Biochemist: The target is an SHSP domain-containing protein from unclassified candidate division Zixibacteria: MFDLRFAPHFIRFNNANTVWPDVDISETADNYLFKFEIPGMLKDDIKIWLENKTLTVSGEKKIPDNSERLIAERNFGKFERSFKLPETVDRDKVSAELVDGVLAITLLKVKVASEISIN

The starting nanobody, numbered sequentially along its chain: EVQLVESGGGLVQAGGSLRLSCVASGIKFGWLFLAWYRQPPGNERDWVATILGSDTDYADSVKGRFTVSRDNAKNTLYLQMNSLEPEDTATYYCWDEVLQIWGQGTLVTVSS

Backbone model:
């Protein structure tokens, strides 16, 4: 006898080993842009930390407890994603914006050296 | 399914050179955020080098001796290792920072 309220977690519970939230990374001459898909989260639910060249994005997306879920495909719970960044990232020039469920983190590059023109 | 396969390891004398390769399969888009790590015998994995887009970074212990590069047409990440020392002896692993997957590793042994 199988009760849907006791459905095995491994069937639908995000396949426990799934890396989330999803991220896209892009680069320009001046910056890197990390875009995380985190729909339904507020700024206060998210922590962004940059230490020892490691960018860490963490938070908790809580499961609504006002109804029983019969199918659970969305990712919920605590998440943490860490990225070891190259020295080209300026640790003092990082910004973040949350718009329409997308967390955009902009990391400006340091100017490590300039080529000196010969006159 | 994305898989990373390292190759090019072996036995080399101190002062010698090796080039490691990491070939990716199953990738639909460019390989943008990758790293090399190494695990000396009996120790934890240590970071060696990172490539993110057009930029690279190296651990202090390998700067000037190791060079990371990428051939997107072949989906291959390289690690050129020069002036090898016995302390470079380790299993070298390719790492995809976004997908968080490891290769199987390739053993490098540097004899004195």

Structural biologist: Every structure and binding outcome here comes from computation; none is measured.

Biochemist: Quick sanity check on the nanobody change E97Q: predicted gain, loss, or wash?

Structural biologist: A large loss. In CDR3, E97 lies against target F83 and hydrogen-bonds to the target's K84 backbone. Glutamine keeps both and adds packing on K84, so the contacts don't explain the drop. The negative charge may matter beside that lysine.

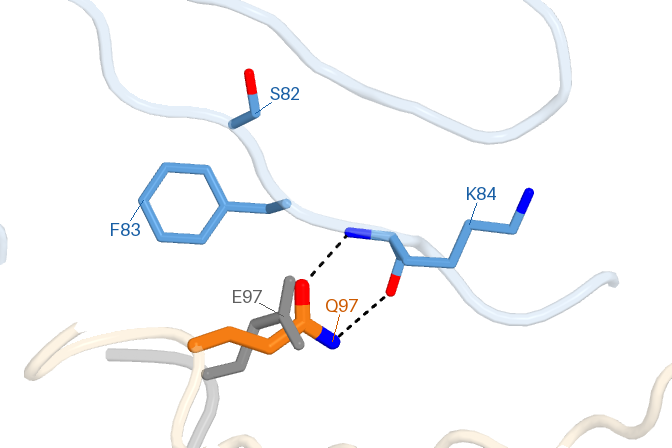
E97Q beside target F83 and K84, with the old side chain gray, the new one orange and target residues blue. These views use one predicted model apiece and draw its polar contacts as dashes; the text counts only contacts that most of the models share.

Biochemist: Is predicted binding preserved in the D55G/E97M/Q100P mutant?

Structural biologist: No, it's reduced. In CDR2, glycine gives up D55's salt bridge to target K109, though its backbone bonds to target Y32. M97 loses the hydrogen bond to target K84, while P100 still touches target V19. The changes can't be judged separately here.

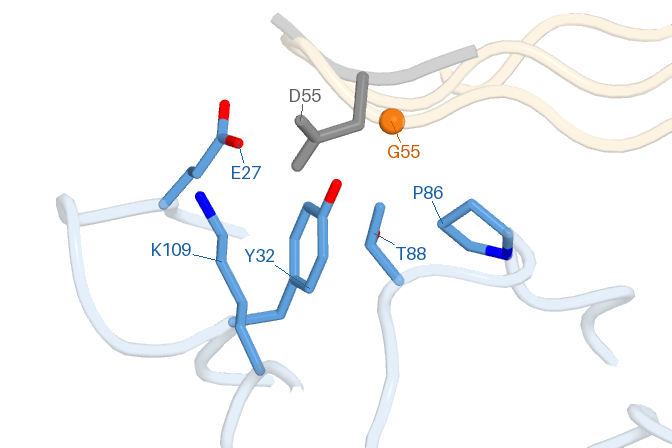
D55G with target E27, Y32 and K109.

Biochemist: Is predicted binding lower or higher after S54T?

Structural biologist: Neither; essentially the same. Threonine retains this CDR2 serine's side-chain and backbone hydrogen bonds to target E27. Its extra methyl brings some packing without apparent benefit, so the starting design remains the template.

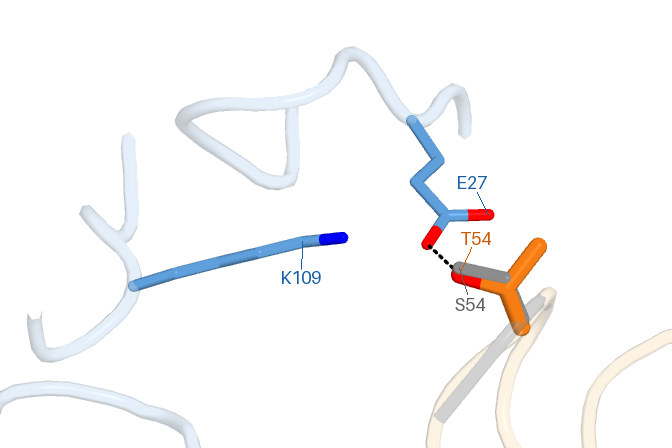
S54T with target E27 and K109.

Biochemist: And S54T/D55S/D57S: gain, loss, or wash?

Structural biologist: A predicted loss. The serines remove CDR2's salt bridges, from D55 to target K109 and D57 to target K53, along with D57's bond to the target's E87 backbone. Since S54T alone is neutral, losing one or both aspartates probably accounts for it.

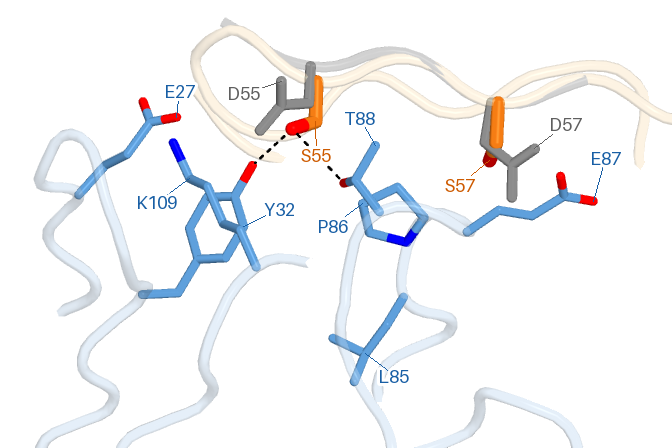
D55S/D57S with target Y32, E87, T88 and K109.

Biochemist: Does modelled binding hold up with F33G?

Structural biologist: No, it falls sharply. F33, in CDR1, sits against target I25, F34, F83, K84 and L85, a largely hydrophobic patch. Glycine leaves nothing to cover it, and the mutant has no reliable docked position. That ring appears to be an anchor.

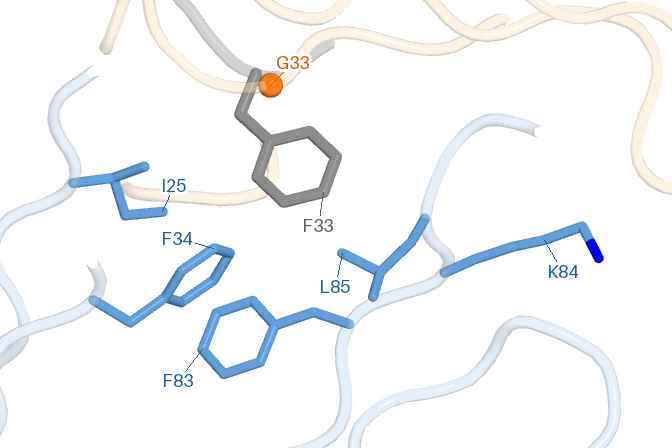
F33G laid onto the earlier pose, with target I25, F34, F83, K84 and L85.

Biochemist: Is expected binding lower or higher after F29N?

Structural biologist: Higher, and this becomes the template. Neither residue at this CDR1 position makes lasting contact with the target, so any explanation is indirect. A polar side chain might suit the loop better.

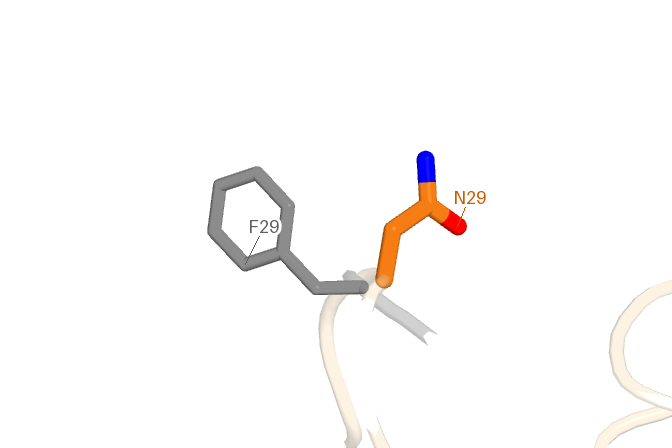
F29N, with no target residue close enough to draw.

Biochemist: On that template, is E97Q a predicted gain, loss, or wash?

Structural biologist: A large loss again. Glutamine keeps the hydrogen bond and packing with target K84 but slips off target F83. The earlier drop comes with F83 contact intact, so charge is the more consistent suspect.

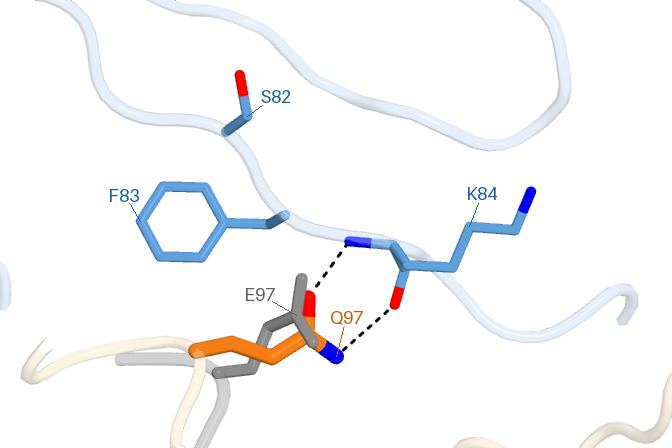
E97Q with target S82, F83 and K84.

Biochemist: Is predicted binding preserved with K28T/W31F/D55G?

Structural biologist: Preserved and improved, giving a new template. CDR1 positions 28 and 31 have no persistent target contact before or after. G55 sacrifices the salt bridge to target K109 but escapes the like charge of target E27, and its backbone bonds to target Y32. Nearby, nanobody L52 gains a backbone bond to Y32 and packing on target F34, while nanobody T50 meets target P86. CDR2 may fit more snugly, though no single change can take the credit.

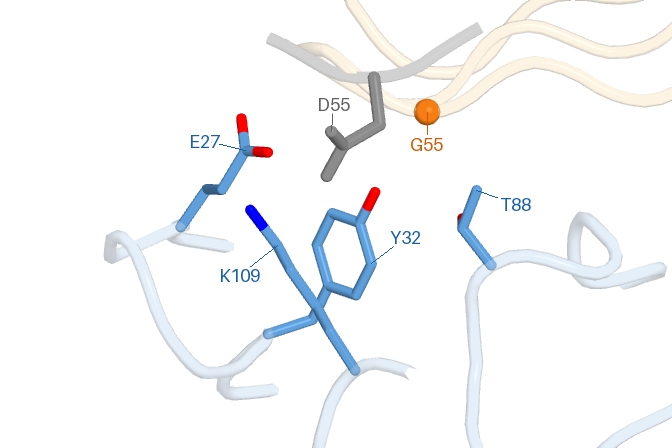
D55G with target E27, Y32, T88 and K109.

Biochemist: Lower or higher after T56K/D57Y/V98M?

Structural biologist: Much lower, the prediction says. Y57 trades the salt bridge with target K53 for contacts along target K84 to P86, while nanobody F33 loses K84 and L85. Position 56 goes from grazing the target to no stable contact. M98 keeps its backbone bond to target R81 and reaches target V23 and I25. The added packing doesn't seem to repay the losses.

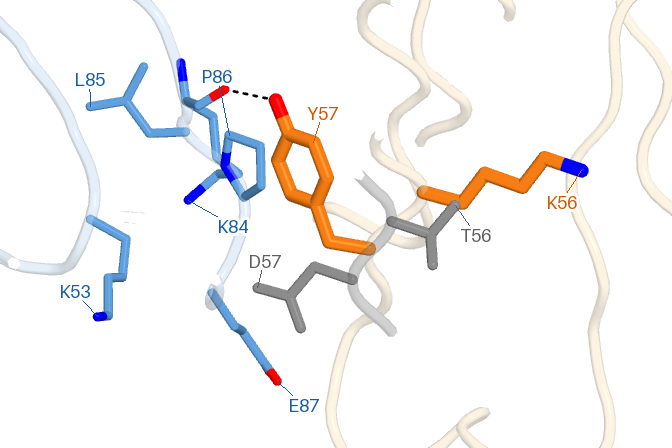
T56K/D57Y with target K53, K84, P86 and E87.

Biochemist: What about E97Q on the current template: gain, loss, or wash?

Structural biologist: A predicted loss. Glutamine reproduces glutamate's contacts with target F83 and K84, although nanobody F33 and T50 lose some packing. Across these backgrounds, the neutral amide never stands in for the acid.

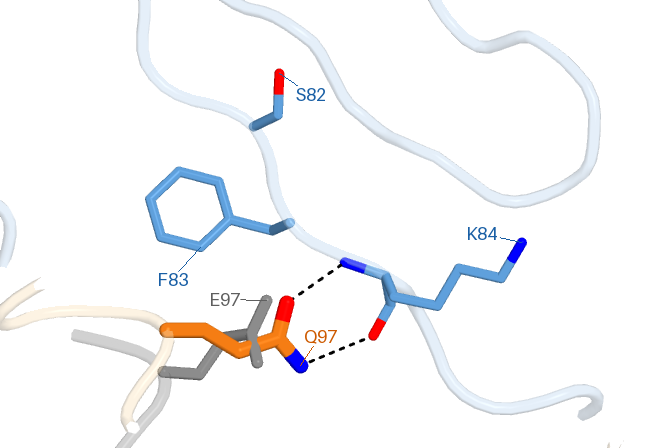
E97Q with target S82, F83 and K84.

Biochemist: Is modelled binding preserved with L99R?

Structural biologist: Yes, essentially preserved, and the template stays. Leucine and arginine both only brush target V19, so this CDR3 position seems peripheral enough to accept a charge.

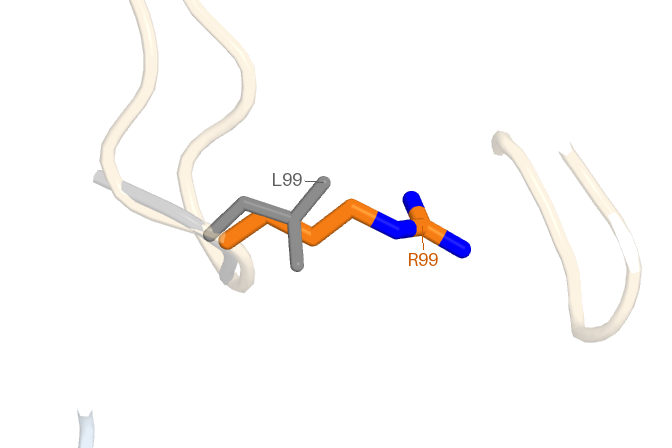
L99R, with no target residue near enough to show.

Biochemist: Is predicted binding lower or higher after F33L/L52S/D57M?

Structural biologist: Far lower, with no dependable model of the complex. The mutant shrinks the F33 anchor, removes the leucine that rests on target Y32, F34 and P86, and discards the charge that pairs with target K53. Any of these could contribute.

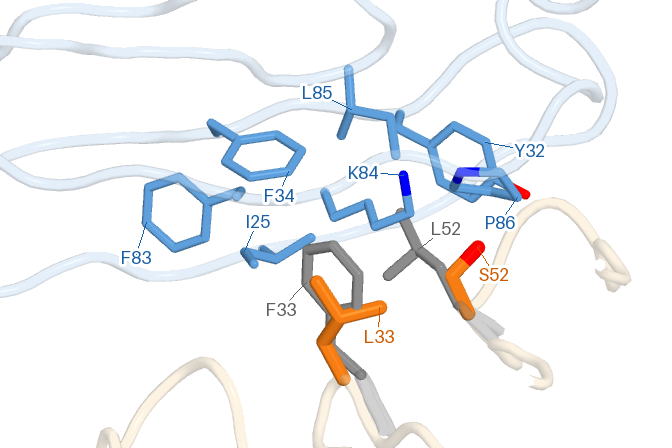
F33L/L52S laid onto the earlier pose, with target I25, Y32, F34, F83 and P86.

Biochemist: Quick check on nanobody L32N: gain, loss, or wash?

Structural biologist: A predicted gain, and it becomes the template. Neither side chain holds a target contact, and neighbouring F33 actually loses its packing on target L85, so the contacts offer no explanation. As with F29N, a hydrophobic CDR1 residue turns polar, perhaps helping the loop itself.

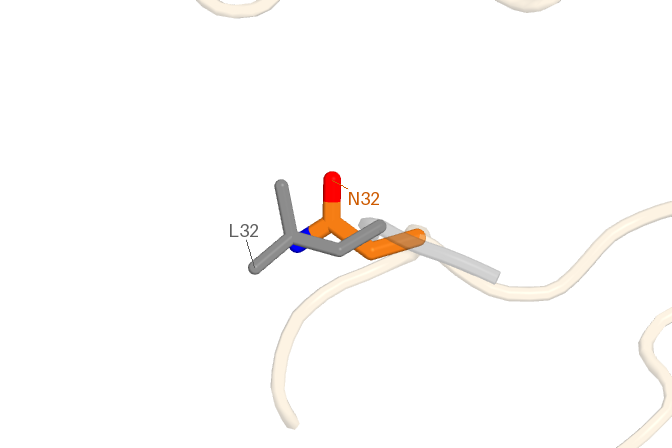
L32N, with no target residue within drawing range.

Biochemist: Is expected binding preserved with F33D/D57N/L99I?

Structural biologist: No, it's greatly reduced, and the docking becomes uncertain. Aspartate would put a charge against the hydrophobic patch that F33 covers, while N57 cannot form a salt bridge with target K53. Those seem likelier causes than the conservative change at peripheral position 99.

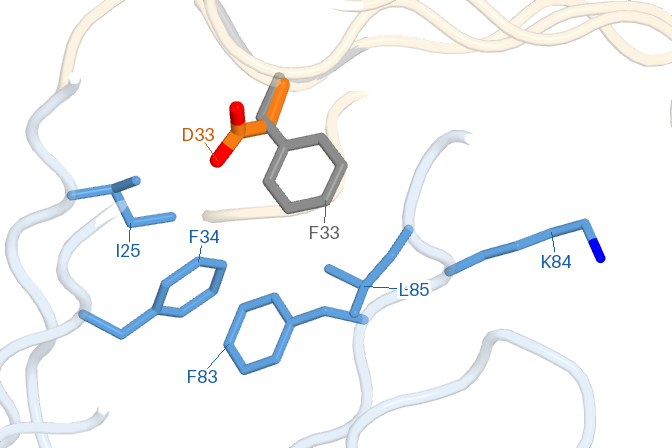
F33D laid onto the earlier pose, with target I25, F34, F83 and L85.

Biochemist: Lower or higher after I101T?

Structural biologist: Neither; predicted binding is about the same. This CDR3 position has no sustained target contact with either residue. Nanobody F33 regains target L85 to no evident advantage, and the template is unchanged.

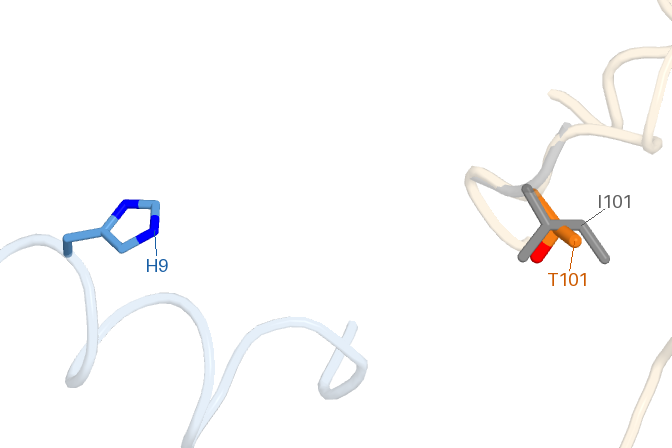
I101T with target H9.

Biochemist: And D57R: gain, loss, or wash?

Structural biologist: A large predicted loss. Aspartate pairs with target K53 and bonds to the target's E87 backbone. Arginine still lies against target P86 and E87, and bonds to the target's L85 backbone instead, but it brings a positive charge up to K53. That lysine appears to want an acidic partner, even with E87 nearby.

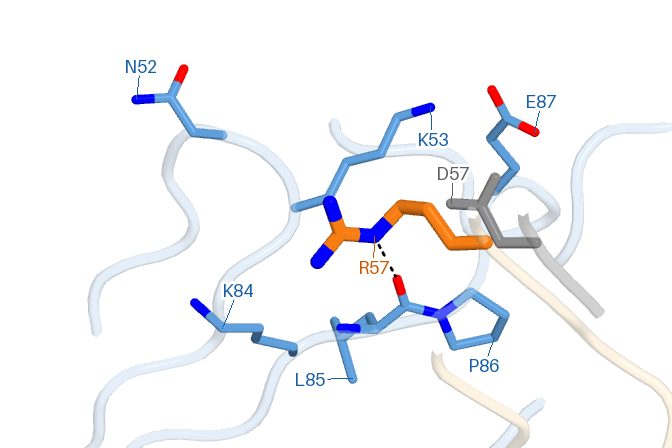
D57R with target K53, L85, P86 and E87.

Biochemist: Is predicted binding preserved with Q100D?

Structural biologist: No, it's reduced. This CDR3 glutamine only skims target S82, and aspartate only skims target V19. Yet the nanobody shifts, taking its T50 off target P86 and its E97 off target F83. An added charge at the rim may disturb more central contacts.

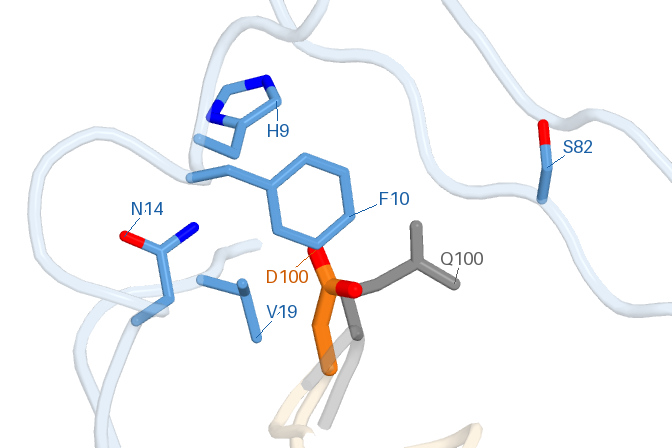
Q100D with target V19 and S82.

Biochemist: Is modelled binding lower or higher after G55L?

Structural biologist: Much lower. Leucine packs against target Y32 and K109, but glycine's backbone bond to Y32 disappears, and nanobody L52 loses target F34. A bulky hydrophobic residue may fit poorly in this CDR2 turn.

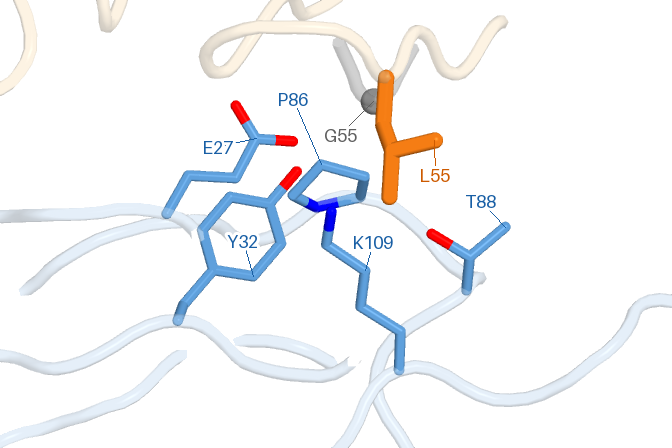
G55L with target E27, Y32 and K109.

Biochemist: Which design comes out best overall?

Structural biologist: The template carrying K28T/F29N/W31F/L32N/D55G. It has a confidently modelled interface and far better predicted binding than the start: EVQLVESGGGLVQAGGSLRLSCVASGITNGFNFLAWYRQPPGNERDWVATILGSGTDYADSVKGRFTVSRDNAKNTLYLQMNSLEPEDTATYYCWDEVLQIWGQGTLVTVSS

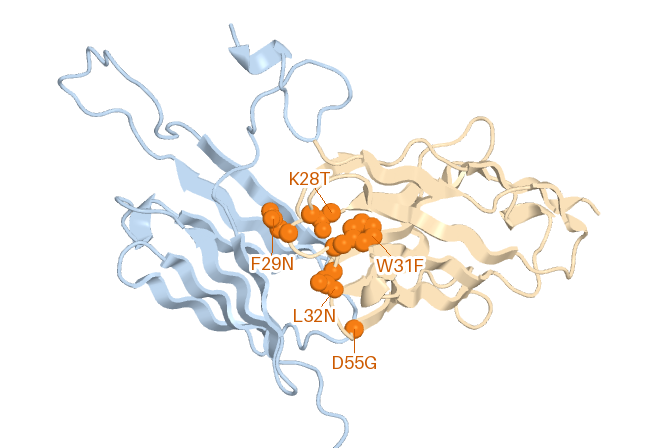
The final complex, with the target pale blue, the nanobody pale orange and side chains that differ from the start as orange spheres.

Biochemist: So what does this target want from a binder?

Structural biologist: The predictions favor an aromatic anchor, F33, against target I25, F34 and F83, with acidic residues on either side: D57 pairing with target K53, and E97 beside target F83 and K84. Framework W47 also rests on K84, and V98's backbone bonds to target R81, though neither contact is tested alone.

In CDR2, the favored arrangement has L52 against target Y32, F34 and P86, serine or threonine at 54 bonding to target E27, and glycine at 55, whose benefit is never isolated from accompanying changes. In CDR1, asparagine is preferred at 29 and 32 despite making no lasting contact. Positions 99 and 101 tolerate the changes tried.

The predictions argue against stripping the ring from 33, neutralizing 97, reversing the charge at 57, or placing leucine at 55 or aspartate at 100. Extra packing alone is no sign of a better design.